Q: The target is a bacterial ABM domain-containing protein, with this sequence: MIRLRGHMICTTADECAAVLAHVAEHTRLSRAEPGCLSFEVTPTDDPMMFEVMETFRSRDDFNAHQTRTRASRWFEATRNVLRDFRVEDLRN

The starting design is a 63-residue minibinder: QAKPTPMERRKHKKVTRVLKRYLKETLADLAAAGGAKTPETFALEEYLEVILQKMADAKKAMQ

Backbone model:
Amino acid sequence: MIRLRGHMICTTADECAAVLAHVAEHTRLSRAEPGCLSFEVTPTDDPMMFEVMETFRSRDDFNAHQTRTRASRWFEATRNVLRDFRVEDLRN
Amino acid sequence: QAKPTPMERRKHKKVTRVLKRYLKETLADLAAAGGAKTPETFALEEYLEVILQKMADAKKAMQ
Repeated sequence: MIRLRGHMICTTADECAAVLAHVAEHTRLSRAEPGCLSFEVTPTDDPMMFEVMETFRSRDDFNAHQTRTRASRWFEATRNVLRDFRVEDLRN
Repeated sequence: QAKPTPMERRKHKKVTRVLKRYLKETLADLAAAGGAKTPETFALEEYLEVILQKMADAKKAMQ
């Protein structure tokens, strides 16, 4: 099981607006992926920061998610938003 | 000139760390391209400009 967690950090109001405009569809599409076990993007107390938590069945499923994401309207709209993520392999 | 709060300093450190990583990775990708002029290297150069601008903005915000 692969877990990604961390933050998306907006540095402009336009970046924050882009996240808010696109996050719902990106969440829906991500949760529909065969190997996606969980996917959340949630607000924090800082209106310019979002908490991100994702889990995938396998490394292959995580890689497939990353490939689709990089080609998505979500990534196009939010490409300049800073991503401070940590990826963990949860091999229990 | 108001001093940044501890929370603002922690956020600034996080932003700076992420930007430095992005800069290093982008420069490495450009170096690997060996001076080629392709749509990929043009996109990397545009992204480098974004990274550098964000670093300048972050530095100014802490002055």

How does it sit on the target?

A: All structures and binding effects here are computed, with no experimental measurement behind them. On the binder's first helix, V15, V18, L19 and Y22 gather around L82, on a target strand, while K14 and R17 form salt bridges with target D84. From the second helix, K54 reaches target T11, E15, N80 and L82.

Q: Taking that as the working design, what does V to A at binder position 18 do?

A: Predicted binding is greatly reduced. Valine rests against target L82 and D84, and with alanine the binder cannot be placed reliably. The smaller side chain probably leaves that spot underfilled.

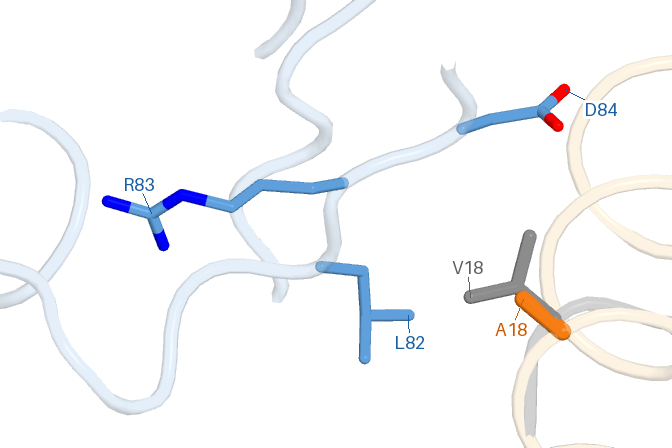
V to A at position 18, overlaid on the earlier pose, with the old side chain gray, the new one orange and target L82, R83 and D84 blue. In every panel, a dashed line is a polar contact in that particular model; the description keeps to bonds found in a majority of the models.

Q: And Y to M at position 22?

A: Computed binding goes down. Tyrosine lies against target L82 and hydrogen-bonds to the backbone of target R83. The methionine design has no dependable pose, so the cause is uncertain.

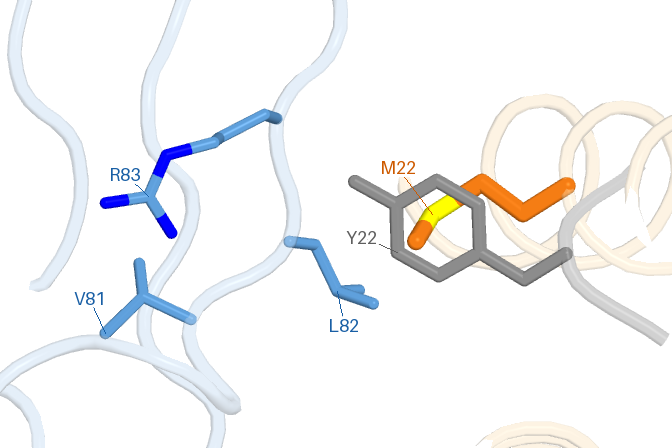
Y to M at position 22, beside target V81, L82 and R83.

Q: What about L to R at position 19?

A: Predicted affinity is much lower. Leucine contacts target L82, and no clear binding arrangement emerges with arginine. A long, charged side chain is probably a poor partner for that nonpolar surface.

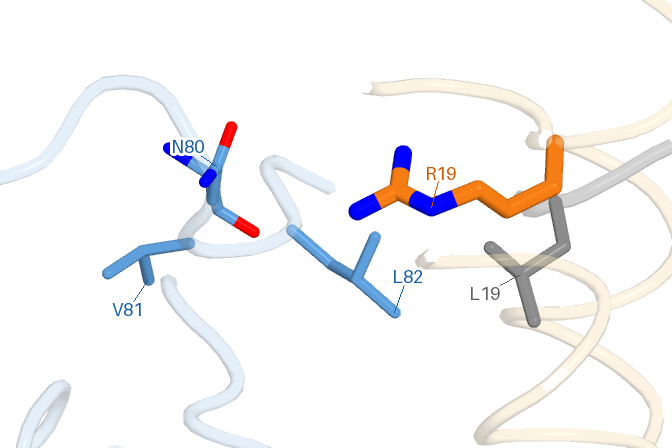
L to R at position 19, overlaid on the earlier pose, with target N80, V81 and L82.

Q: How does Y to D at position 22 fare?

A: Predicted binding is greatly improved, and this becomes the working design. Aspartate only grazes target L82 and gives up the hydrogen bond to target R83, while binder K54 stops packing against target N80. These losses do not explain the gain.

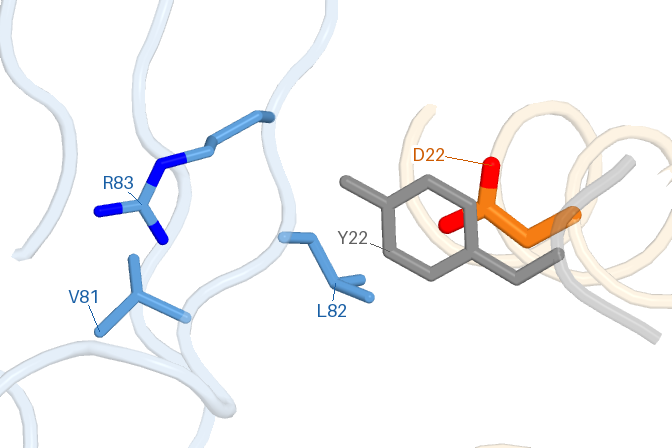
Y to D at position 22, near target V81, L82 and R83.

Q: What follows from K to F at position 14?

A: The substitution is predicted to be deleterious. In the working design, lysine lies against target H7, I9 and M49 and pairs with D84. Phenylalanine keeps only I9 and M49, and binder R17 also loses its bridge to target D84. Losing both bridges together may be the cost.

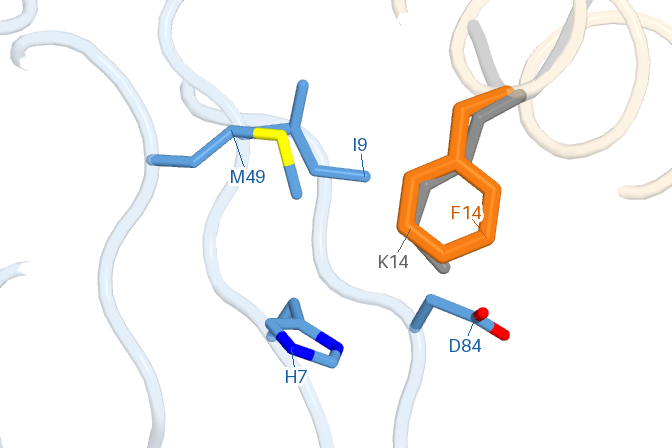
K to F at position 14, with target H7, I9, M49 and D84.

Q: Suppose D to E at position 22 comes with K to L at position 54?

A: Computed binding drops steeply, leaving no trustworthy pose. Binder D22 hardly meets the target, whereas K54 hydrogen-bonds to target T11 and the N80 backbone and pairs with E15. Leucine's side chain can do none of that, though this design alone cannot apportion the blame.

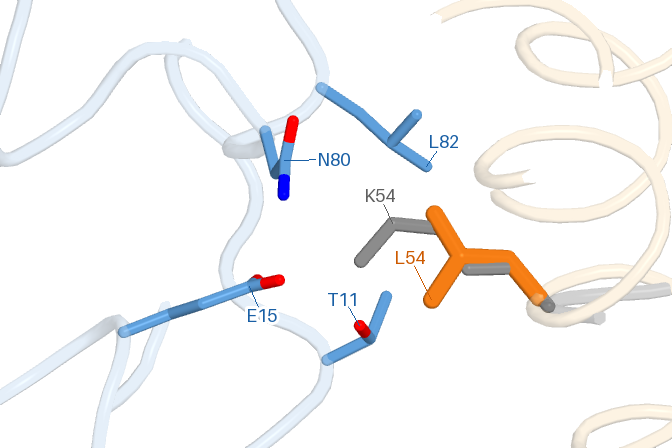
K to L at position 54, overlaid on the earlier pose, with target T11, E15, N80 and L82.

Q: What does K to E at position 20 do?

A: Predicted binding is essentially unchanged, so lysine stays. Neither residue at this first-helix position makes lasting contact with the target. The bridge from binder R17 to target D84 disappears, which suggests it is dispensable here.

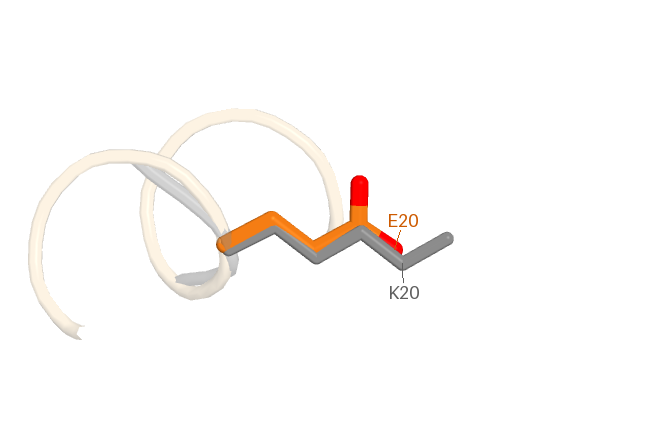
K to E at position 20, with no target residue near enough to draw.

Q: And D to S at position 22?

A: Predicted affinity is far lower. Serine only skims target L82 and R83, but contacts shift elsewhere. Binder K14 loses target H7, I9 and D84. Target R86 gains a salt bridge with binder E25, yet also meets the like charge of binder R21. Aspartate may therefore matter indirectly, through how the helix sits.

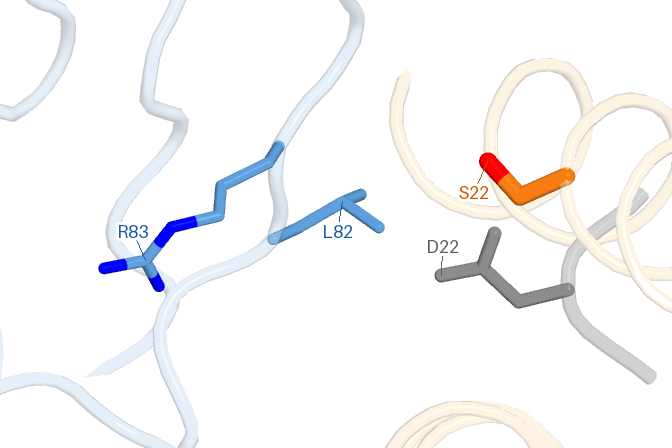
D to S at position 22, near target L82 and R83.

Q: How about L to F at position 19?

A: It is predicted to be strongly deleterious. Phenylalanine contacts target L82 as leucine does, and binder V15 gains target I9. The contacts give no clear reason, though the ring may fit less well.

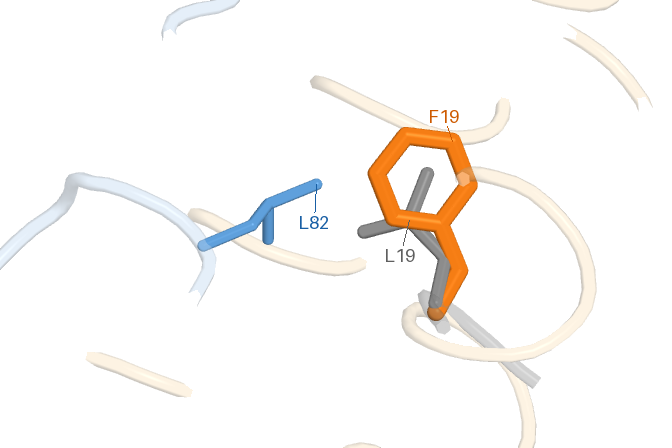
L to F at position 19, beside target L82.

Q: What happens with V to W at position 15?

A: Computed binding goes down sharply. Valine sits against target L82, while the tryptophan design has no reliable placement. There may be too little room for so large a ring.

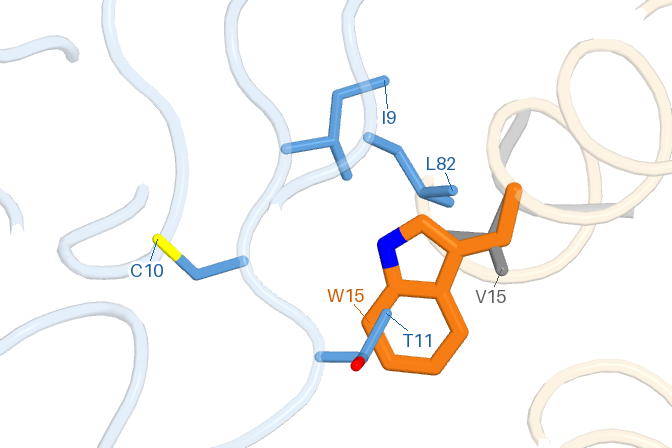
V to W at position 15, with target I9, C10, T11 and L82.

Q: And K to L at position 54 by itself?

A: Predicted binding is greatly reduced, and the pose is again uncertain. This substitution suffices for a large loss without any change at position 22, probably because target T11, E15 and N80 lose their partner, lysine's charged amino group.

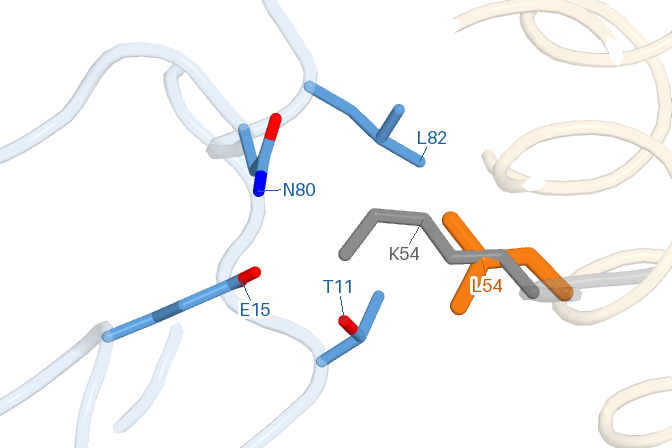
K to L at position 54, with target T11, E15, N80 and L82.

Q: What about V to L at position 18?

A: The substitution is predicted to be neutral, and valine is kept. Leucine covers the same target residues, L82 and D84. Binder Y47 gains target N80, while binder K11 loses its hydrogen bond to the target C10 backbone and binder K14 loses target H7 and M49. These shifts may offset one another.

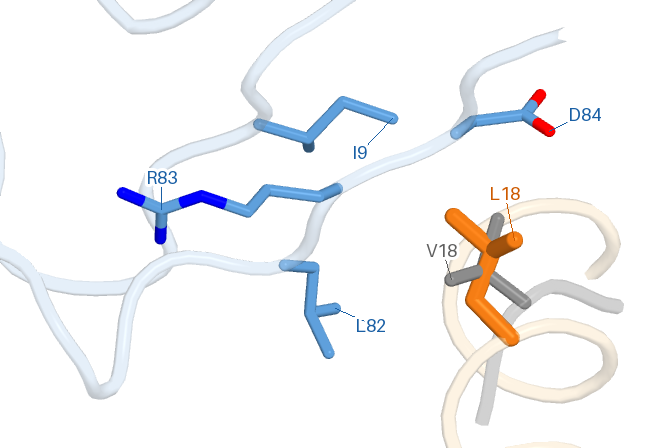
V to L at position 18, with target I9, L82, R83 and D84.

Q: How does K to R at position 11 compare?

A: Predicted affinity is higher, and R11 joins the working design. Lysine bonds to the backbone of target C10 and pairs with D46, in a target loop. Arginine drops the former, keeps the salt bridge and lies against target I9, D46, M48 and M49. Its broader tip plausibly covers this patch better. Binder K54 also regains its packing against target N80.

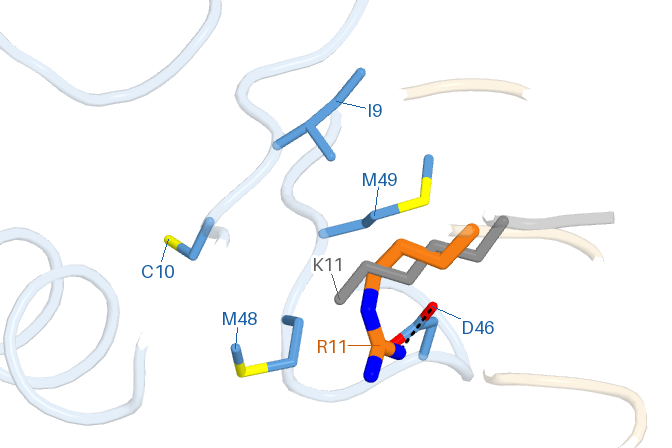
K to R at position 11, with target I9, C10, D46, M48 and M49.

Q: What of K to H at position 14 with E to D at position 46?

A: Computed binding stays about level, and neither is carried forward. Histidine retains target H7, I9 and M49 and replaces the D84 salt bridge with a hydrogen bond, so it may fill much the same role. Binder position 46, on the second helix, has no persistent contact either way, and K54 loses its packing against target N80.

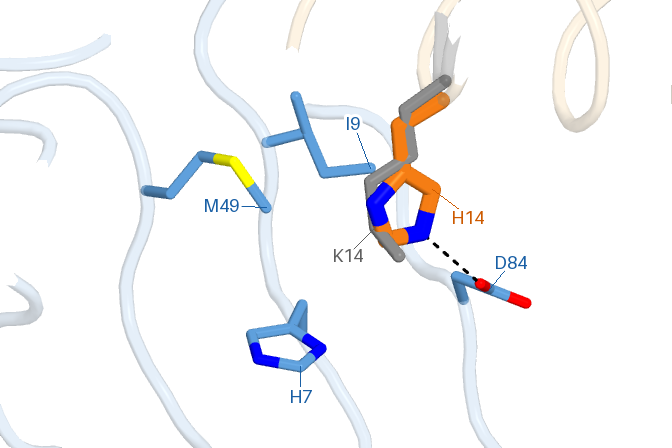
K to H at position 14, with target H7, I9, M49 and D84.

Q: And L to Y at position 19?

A: Predicted affinity is much lower. Tyrosine still meets target L82, while binder V15 trades target T11 for I9. Phenylalanine also brings V15 against that residue, so rings here may nudge the helix unfavorably.

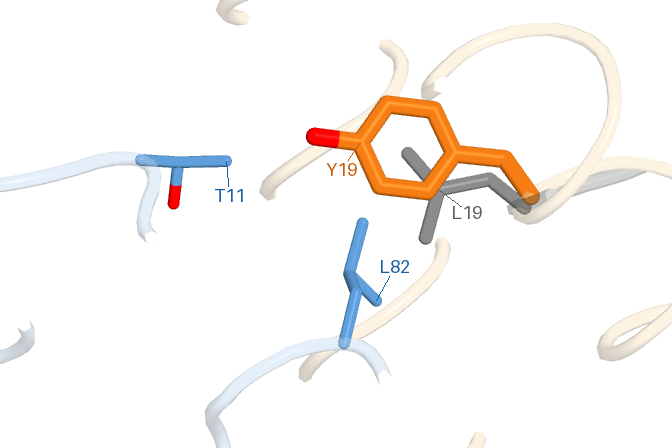
L to Y at position 19, with target T11 and L82.

Q: What comes of K to I at position 14 with Y to R at position 47?

A: Predicted binding is improved, and both enter the working design. Isoleucine keeps target I9 and M49, which suit a nonpolar side chain, but gives up H7 and the D84 bridge. Binder Y47 brushes target L82, whereas R47 has no stable contact, and binder K54 comes away from L82 too. Neither substitution can be credited alone.

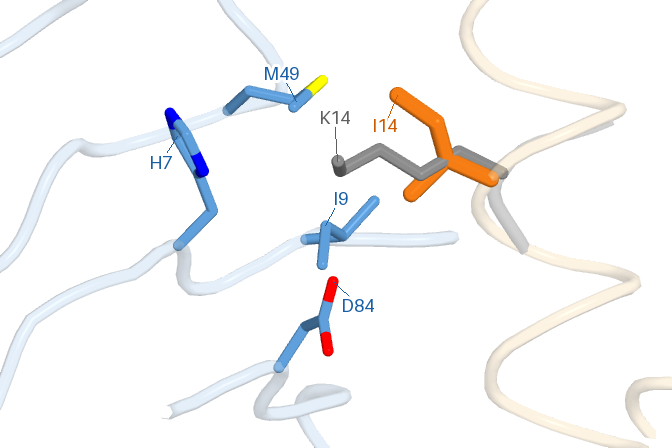
K to I at position 14, with target H7, I9, M49 and D84.

Q: How about V to Y at position 15?

A: Computed binding goes down. Tyrosine adds target I9 to valine's T11 and L82, and binder K54 gains a hydrogen bond to target N80. However, binder I14, R17 and R21 lose their links to target I9, D84 and the R83 backbone, respectively. The ring may be displacing its neighbors.

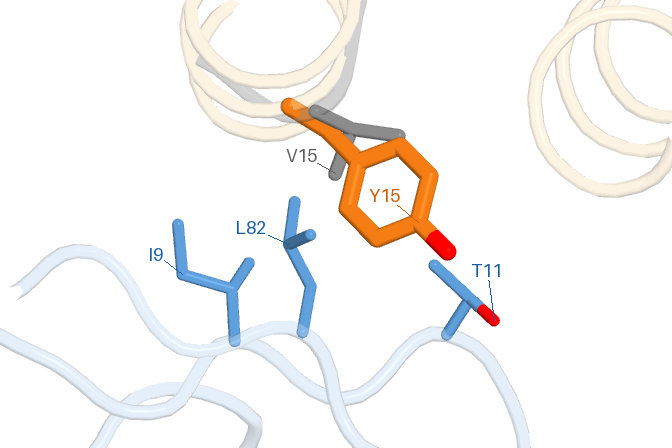
V to Y at position 15, with target I9, T11 and L82.

Q: Which design comes out best overall?

A: The one carrying Y to D at position 22, K to R at 11, K to I at 14 and Y to R at 47. Its predicted binding is greatly improved over the start, and its interface is modelled with confidence. Its sequence is: QAKPTPMERRRHKIVTRVLKRDLKETLADLAAAGGAKTPETFALEERLEVILQKMADAKKAMQ

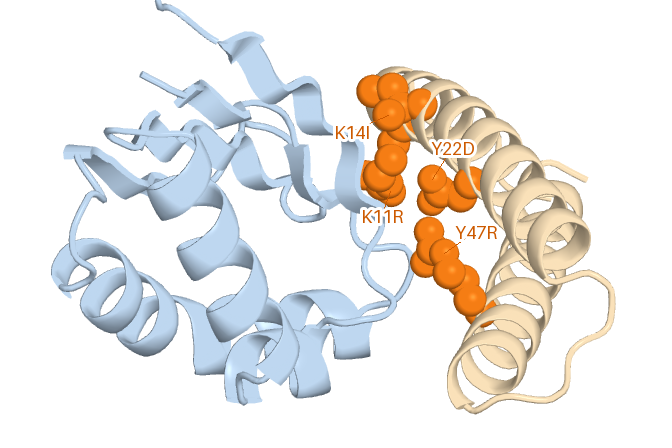
The final complex, with the target pale blue, the binder pale orange and side chains that differ from the start as orange spheres.

Q: So what does this target want from a binder?

A: The predictions favor medium-sized aliphatic side chains around target L82: valine at binder position 15, valine or leucine at 18, and leucine at 19. They favor arginine at 11 for the target's D46 loop, and lysine at 54 for target T11, E15 and N80. In the best design, binder R17 and R21 pair with target D84, and I14, favored together with R47, covers target I9 and M49. Aspartate is preferred at binder position 22, although its contacts do not show why.

They argue against rings at binder positions 15 and 19, arginine at 19, alanine at 18, phenylalanine at 14, serine or methionine at 22, and leucine at 54.